# Designing a minibinder for tRNA pseudouridine synthase A

Target, tRNA pseudouridine synthase A from Bacillota: MRNIKLTIEYDGSRFNGWQKQSDQRTVEGELEKAIKRTTGEEVKLIASGRTDTGVHAYGQVANFLTGCTIPGEKFLYAVNDRLPDDVSVKASEEVARSFHSRFSAHRKTYRYVFLNEDVRSPIYRNYAYQVKHELDFKSMKKAIKHFVGRQDYSSFVANRSNKQKNIRTVYSTRIRKDGNFIEFEIEGNGFLHNMVRIIAGTLVEVGHGKRSPDSIPGLIECKDRHLSGHTAPAEGLYLLKVFY

Starting binder: MTREELKKAMKELKKLMKKFEKSTSKKDKEKQIEAMIEAFKEVMKENFQFLGPDVNVDDLNLQALDLGDESPDEKFEELKELLEEMQYRIEAED

Modelled complex:
């Protein structure tokens, strides 16, 4: 059996997330269907991590074992011929049998996109979190620096029952403004469910002056989700890259 | 660890999964899923050879099993997929 790694781009707006579900259109479901059409095999596709309904990806990674003899770097062409327009394989390669998309990963980068504009944008409705009223970009830029480090991110997970095992390392954050778009990027060794979206929602509250950028260290130390910001919507979130 | 020990460990995980499927209480499901996640991590640590002969257990990202705020049923479905993938890898070494 050969181990094939796929790098995958998708527009999440018309999917019910990554994970295959009964009677729901999912990214995993479309990929497994296309692979079956290509190889004749029922394969088990494993992703580096799930993405929720509406979340996008530029560089999701998944792997599967196959007996198919197609060269690893050629898989993307055959599979893409059988995929809908809102998902594509950007790269494919044969990898060591020990490679595992989830357990071999040591770093991920996410982007969160805001559109700071009062009038509703139909064009960007599925691709950015539109936020009314001016955001103080300098305050947001000051706030993001506090998220870097090995910290307990319990304030940034919606888990009601588990207050342990929330230590993660964030290696870098950056934020940029281009016209009315604000792009927040964060890189870390692993992210809790909704973590980036809660950080993004907290940054909106900073940008509106509802919270001081200097309050973020105290918010992290309090380990209380109820004191952090709202969970920002899925349409602003993009999985950029997974590192191995 | 031997192939027989791995198969025994996989059978124990399946028993925990069946217990979860029989539970009707949200509180019991939450407790059971946490126990299943920890048992799954221990199986991975003890049986990492199912991934391949050159895997170093210290390089495994077991934090990927910390599923956060998902419902117990969502966590269960993810663990089920991972268990099925583990079985597929074990069978592929035959």
């Amino acid at each position: 059996m050969r181990n094939i790694k796929l790098t995958i781009e998708y527009d999440g707006s018309r999917f019910n997330g990554w994970q295959k579900q009964s009677d729901q259109r999912t990214v995993e479901g479309e990929l497994e269907k296309a692979i079956k059409r290509t190889t004749g095999e029922e394969v088990k596709l494993i992703a580096s991590g799930r993405t929720d309904t509406g979340v996008h990806a530029y560089g999701q990674v998944a792997n599967f074992l196959t007996g198919c003899t197609i060269p690893g770097e050629k898989f993307l062409y055959a599979v893409n011929d059988r995929l809908p327009d809102d998902v594509s394989v950007k790269a494919s390669e044969e990898v060591a049998r020990s490679f595992h998309s989830r357990f071999s990963a040591h770093r991920k980068t996410y982007r969160y996109v805001f559109l700071n504009e009062d009038v509703r944008s139909p064009i960007y409705r599925n691709y950015a979190y539109q936020v009314k009223h001016e955001l103080d970009f300098k305050s947001m830029k000051k706030a993001i620096k506090h998220f870097v480090g090995r910290q307990d991110y319990s304030s940034f997970v919606a888990n009601r029952s588990n207050k342990q095992k929330n230590i993660r390392t964030v290696y870098s954050t950056r934020i940029r403004k281009d016209g009315n778009f604000i792009e927040f990027e964060i890189e870390g060794n692993g992210f809790l469910h909704n973590m980036v979206r809660i950080i993004a929602g907290t940054l909106v509250e900073v940008g509106h002056g509802k919270r001081s950028p200097d309050s973020i260290p105290g918010l992290i130390e309090c380990k209380d989700r109820h004191l952090s910001g709202h969970t920002a919507p899925a349409e602003g979130l993009y999985l950029l890259k997974v590192f191995y | 660890m031997t192939r027989e020990e791995l198969k025994k460990a996989m059978k124990e995980l399946k028993k925990l999964m069946k217990k979860f499927e029989k539970s009707t209480s949200k509180k019991d499901k939450e407790k059971q899923i946490e126990a299943m996640i920890e048992a799954f991590k221990e199986v991975m640590k003890e049986n990492f050879q199912f991934l391949g002969p050159d895997v170093n257990v210290d390089d495994l990202n077991l934090q990927a099993l910390d599923l956060g705020d998902e419902s117990p049923d969502e966590k269960f479905e993810e663990l089920k997929e991972l268990l099925e993938e583990m079985q597929y890898r074990i069978e592929a070494e035959d």

All structures and outcomes here are computed by comparing modelled complexes; none is measured.

## Step 1: I37R

How does I37R affect the bound state?

Prediction: It is destabilised, and the starting binder remains the working design. With arginine, the binder has no reliable placement. Binder I37, in helix 2, has no stable target contact to lose, so contacts do not explain this.

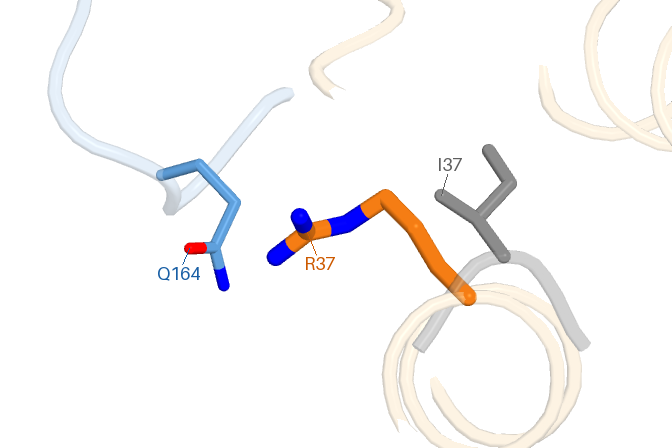
I37R near target Q164, with the old side chain gray, the new one orange and target residues blue. Here and below, any dashes link polar atoms that lie close in one sampled model; some don't hold up in repeat predictions, and the text doesn't count them.

## Step 2: Q63R

Should Q63R go into affinity maturation?

Prediction: No; it seems to undermine binding and is dropped. Binder Q63, in helix 3, rests against target R168. Arginine leaves the docking uncertain, perhaps because the positive charges repel.

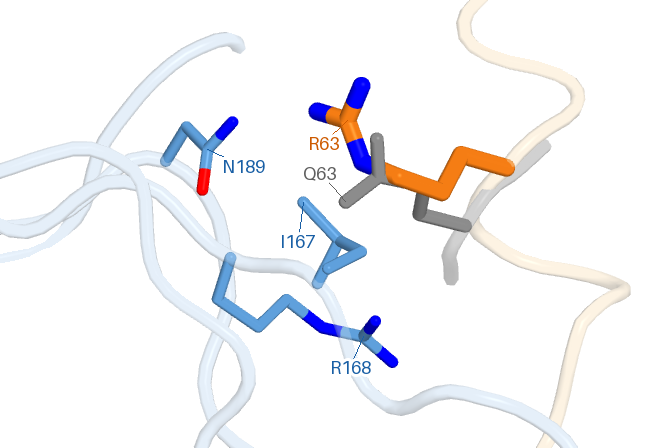
Q63R with target I167, R168 and N189.

## Step 3: A64K

Is A64K likely to make the binder stickier?

Prediction: No, likely less sticky, so alanine stays. Binder A64, in helix 3, sits against target R102 and F103. Lysine yields no dependable complex, plausibly because it brings positive charge beside R102.

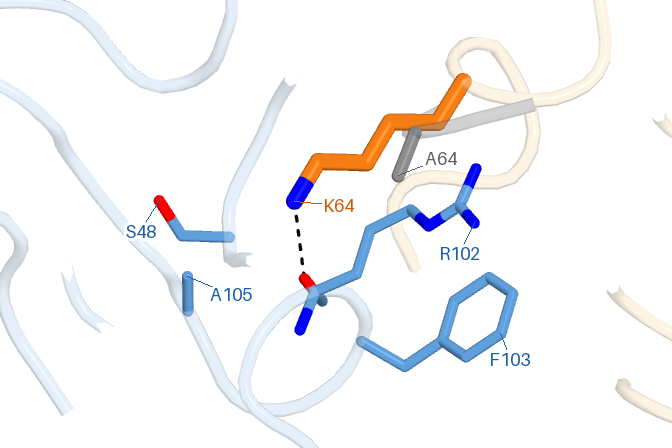
A64K with target R102, F103 and A105.

## Step 4: A64E

What does A64E do to affinity?

Prediction: It raises it, and the mutation joins the working design. Glutamate keeps alanine's packing and adds a salt bridge and backbone hydrogen bond to target R102. Against lysine's result, this suggests charge matters. Elsewhere, binder F48 gains target H100 and F103, while binder E70 loses its bridge to target R50.

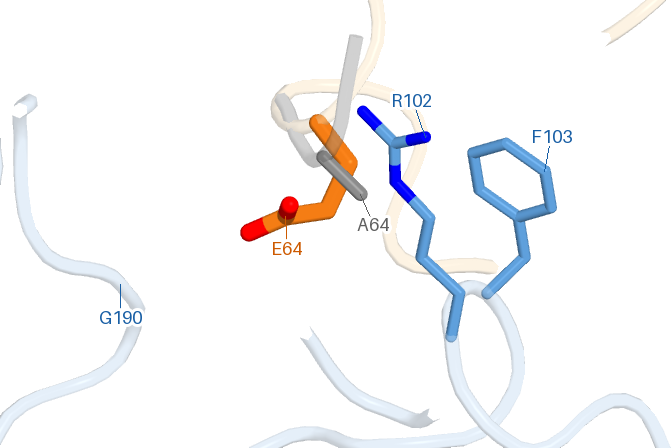
A64E with target R102 and F103.

## Step 5: E85T

Could E85T cost the binder some grip?

Prediction: Yes, the grip loosens greatly, so E85 stays. This helix 4 glutamate lies against target I46. With threonine, which is shorter, branched and uncharged, no convincing binding mode emerges; it may lack the necessary reach.

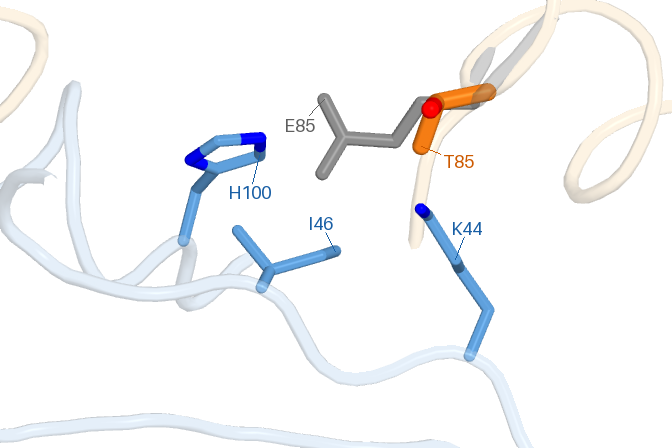
E85T laid onto the earlier design's pose, with target K44, I46 and H100.

## Step 6: R89M

Up, down or flat: binding after R89M?

Prediction: Flat, and the working design is unchanged. Binder R89, in helix 4, hydrogen-bonds to the backbone of target R97. Methionine holds R97 through its own backbone and leans on target I46 and H100, apparently an even trade.

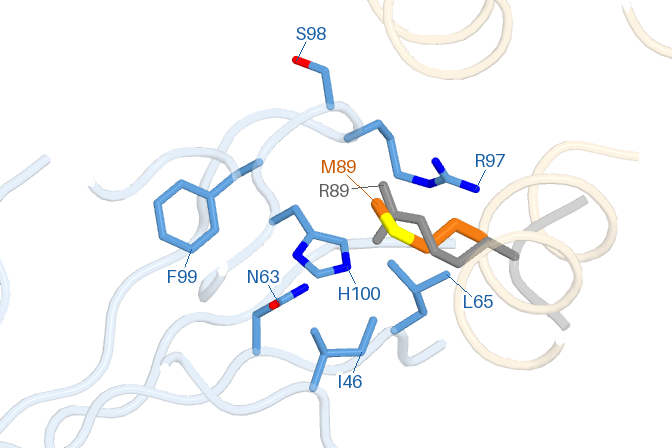
R89M with target I46, R97 and H100.

## Step 7: I37R/E70L/R89M

What is the impact of I37R/E70L/R89M on the bound state?

Prediction: It is stabilised, and all three are kept. Binder M89 replaces arginine's polar side-chain contact with packing against target I46, L65 and H100. The binder's loop residue 70 gives up a backbone hydrogen bond to target S161, and neither L70 nor R37 makes a lasting contact. Binder E64 loses its bridge to target R102. Neither I37R nor R89M helped alone, and E70L is not isolated, so the source of the gain is unclear.

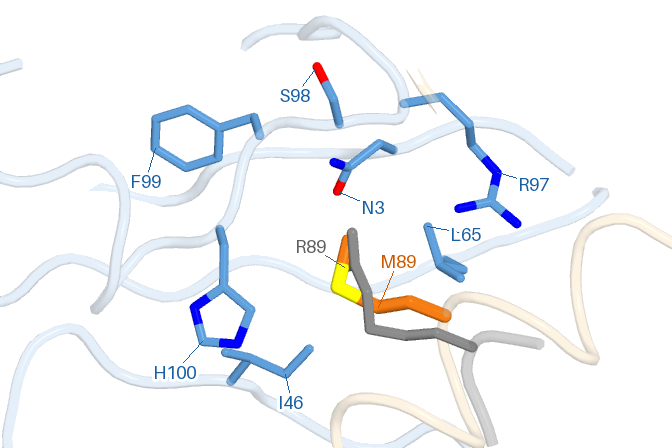
R89M with target I46, L65, R97 and H100.

## Step 8: D69G

Does D69G belong in affinity maturation?

Prediction: Yes; it seems to boost binding greatly and is adopted. The binder's loop residue D69 hydrogen-bonds to target N159 and touches N159 and N162. Glycine keeps only a backbone-to-backbone bond with N159, while binder E64 regains its bridge to target R102. Glycine's flexibility may let the loop settle with less strain.

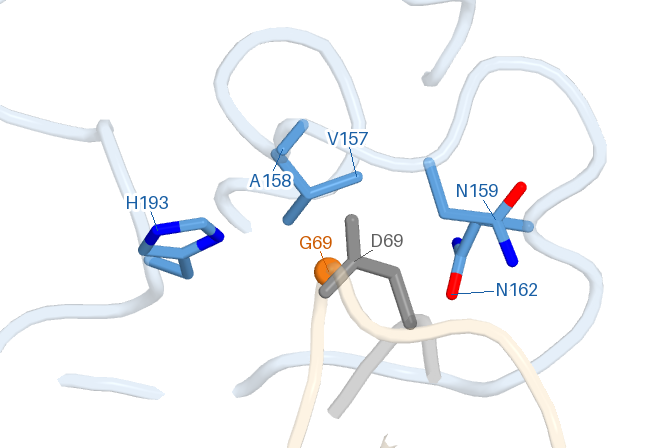
D69G with target N159, N162 and H193.

## Step 9: Q63L

Would Q63L make the binder stickier?

Prediction: No, likely less sticky, so glutamine stays. Binder Q63 now hydrogen-bonds with target R168 and the backbone of N189. Leucine touches both but bonds to neither. Together with Q63R, this suggests a preference for a neutral, polar side chain.

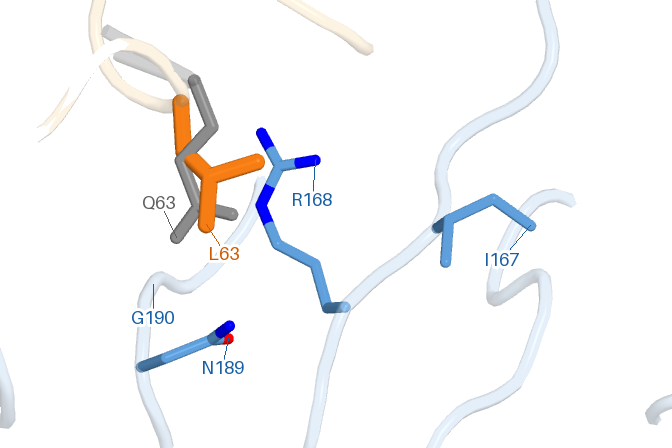
Q63L with target R168 and N189.

## Step 10: L51V/Q63L/E81A

What happens to affinity with L51V/Q63L/E81A?

Prediction: It falls sharply, and the set is discarded. Binder residue 51, in helix 2, leaves target R97 and S98 and only grazes S104, H106 and Y244. Binder residue 63 loses its contacts, and A81, in helix 4, cannot keep glutamate's salt bridge to target K44. The binder shifts, pulling its N61 off target F103 and A105. Q63L is unfavorable alone, but the other mutations may contribute.

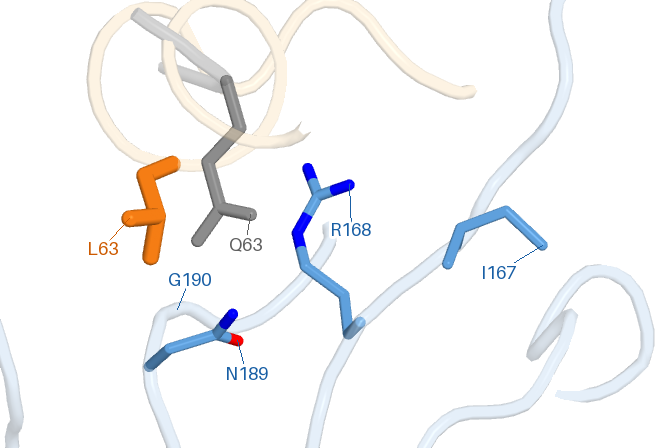
Q63L with target I167, R168 and N189.

## Step 11: R37L/E64F/E81D

Could R37L/E64F/E81D weaken the binder's hold?

Prediction: Yes, it loosens considerably, so none is kept. Binder F64 still meets target F103 but loses glutamate's bridge to R102. Binder D81 pairs with target R50 instead of K44, and residue 37 loses only a faint touch on target Q164. Binder G69's bond to target N159 also disappears. Disrupted charge pairing may contribute, though no mutation is isolated.

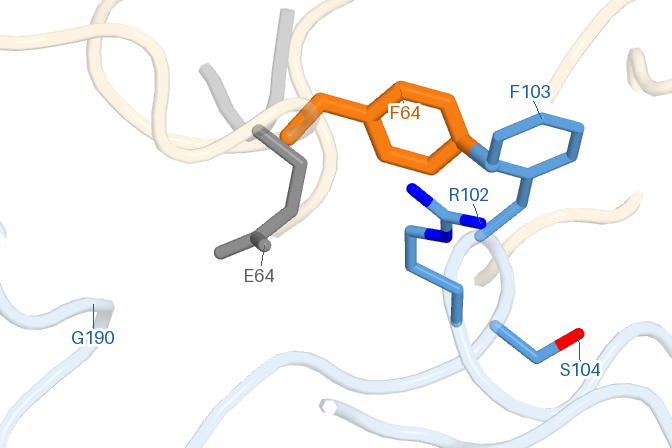
E64F with target R102 and F103.

## Step 12: L82V

Does binding go up, go down or stay flat after L82V?

Prediction: Up, and valine enters the working design. Binder L82, in helix 4, presses on target R102 and F103; valine touches only F103. Target R102 switches its salt bridge from binder E64 to E85, and binder E84 pairs with target K44. The smaller side chain may make room for this arrangement.

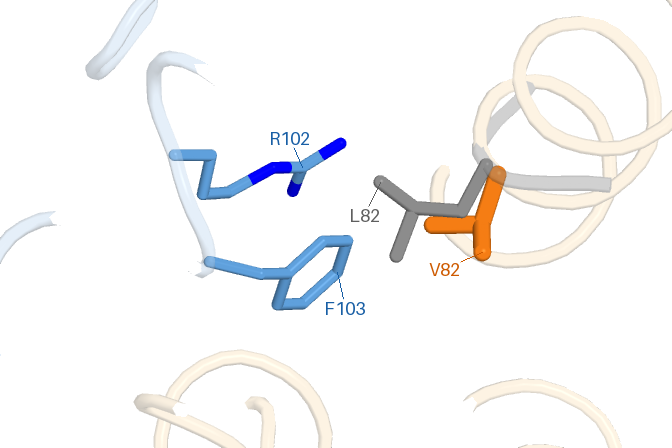
L82V with target R102 and F103.

## Step 13: L60A/Y88H/E93F

How would you characterise the bound state after L60A/Y88H/E93F?

Prediction: It is destabilised, and the set is dropped. In binder helix 4, H88 loses tyrosine's contact with target I46 and its hydrogen bonds to the backbones of target K44 and L65. Binder F93 gains packing on target M1 and L65 but forfeits the salt bridge to R97. Binder loop residue 60 only brushes target F103 either way. The added packing seemingly cannot replace the polar contacts.

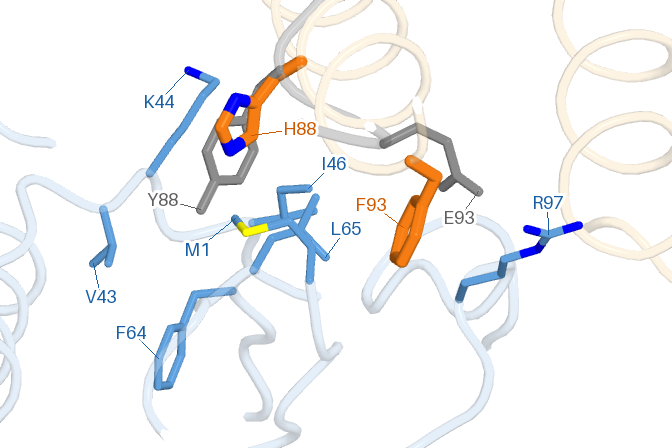
Y88H and E93F with target M1, K44, I46, L65 and R97.

## Step 14: E78D

Should E78D be taken into affinity maturation?

Prediction: Optional; binding seems unaffected, and E78 stays. This helix 4 glutamate pairs with target R50, whereas aspartate bridges both R50 and R102. Binder E64 also regains R102, but binder E85 loses it, so the changes may cancel.

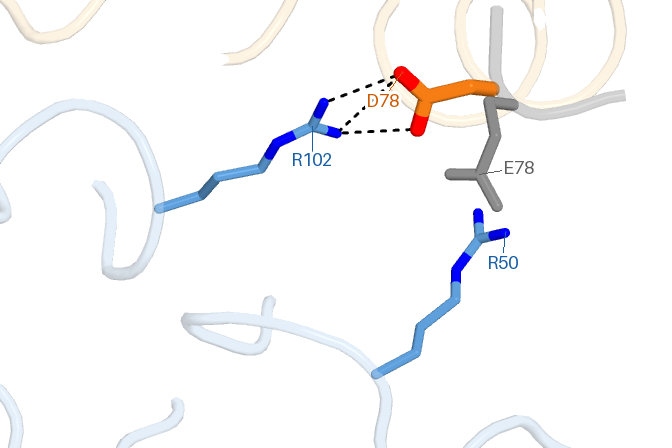
E78D with target R50 and R102.

## Step 15: L51E/E78Q/A92T

Is the binder likely to be stickier with L51E/E78Q/A92T?

Prediction: No, likely much less sticky, so the working design stands. The mutations charge a leucine lying on target R97 and S98, neutralise the partner of target R50, and enlarge a helix 4 alanine beside target M1 and L65. No trustworthy placement results, and any of them could be responsible.

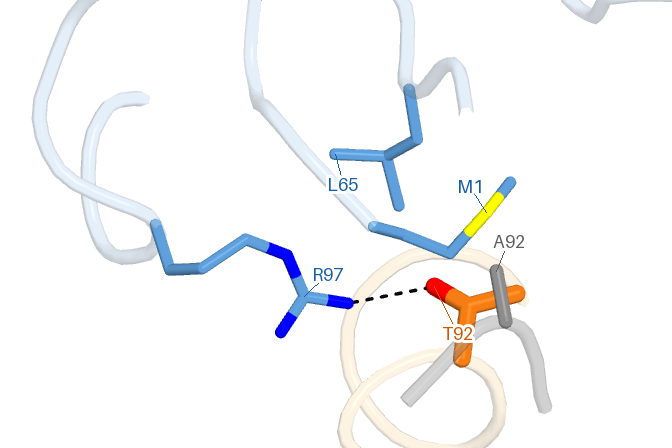
A92T with target M1, L65 and R97.

## Step 16: M44V/F48L/E78D

What does M44V/F48L/E78D do to affinity?

Prediction: It raises it, and all three are carried forward. In binder helix 2, V44 retains methionine's contact with target F103, while L48 keeps H100 but releases S98 and F103. Binder D78 again bridges target R50 and R102. Since E78D alone is neutral, the smaller helix 2 residues may improve the fit, but their effects cannot be separated.

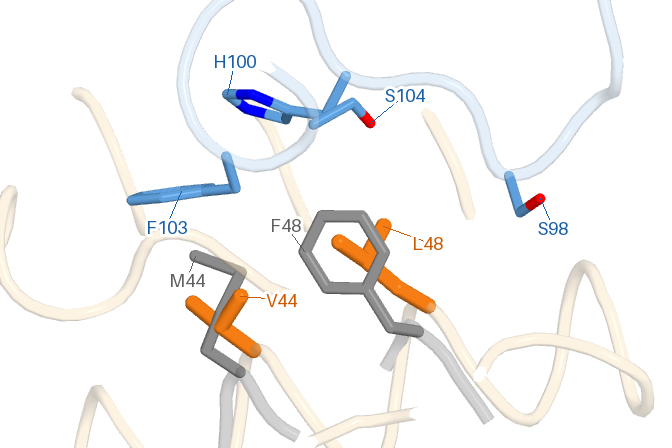
F48L and M44V with target S98, H100 and F103.

## Step 17: L48G

Could L48G cost the binder some grip?

Prediction: Yes, the grip loosens greatly, so leucine stays. Glycine loses the contact with target H100, and binder V44 and L51 come off target F103 and R97, respectively. Removing the side chain probably leaves a gap and may weaken helix 2, outweighing new contacts elsewhere.

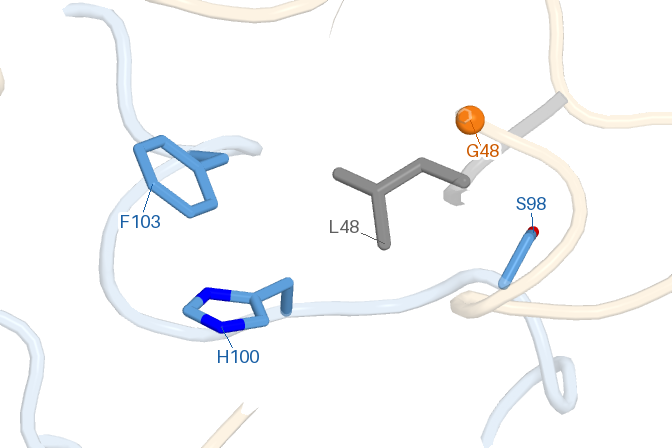
L48G with target S98, H100 and F103.

## The resulting design

The best design comes from step 16, carries I37R/M44V/F48L/A64E/D69G/E70L/E78D/L82V/R89M, and is predicted to bind far better than the start, with a confidently modelled interface.

Final binder: MTREELKKAMKELKKLMKKFEKSTSKKDKEKQIEAMREAFKEVVKENLQFLGPDVNVDDLNLQELDLGGLSPDEKFEDLKEVLEEMQYMIEAED

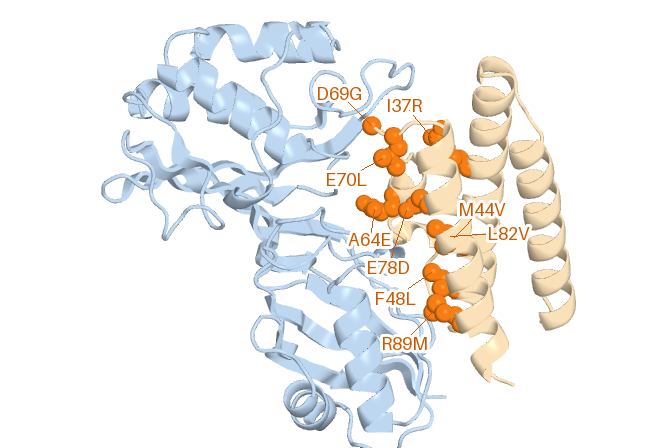
The final complex, with the target pale blue, the binder pale orange and side chains that differ from the start as orange spheres.

## What this target wants

The predictions favor modest hydrophobic side chains around target F103 and H100: binder V44, L48, L65 and V82, with L51 against target R97 and S98. Binder N61 adds hydrogen bonds to the backbones of target F103 and A105.

They favor acids facing the target's basic residues: binder E64 and D78 near R102, D78 also at R50, E81 and E84 at K44, and E93 at R97. Binder E85 spans target K44, I46 and H100, while Y88, M89 and A92 cover the patch around target M1, I46 and L65. At the binder's polar edge, they favor glutamine at 63 for target R168 and N189, and glycine at 69 beside target N159.

They disfavor positive charge at binder positions 63 and 64, leucine at 63, threonine at 85 and glycine at 48. Preferences at 44, 51, 70, 81, 88, 92 and 93 are less certain, because those positions change only in combination.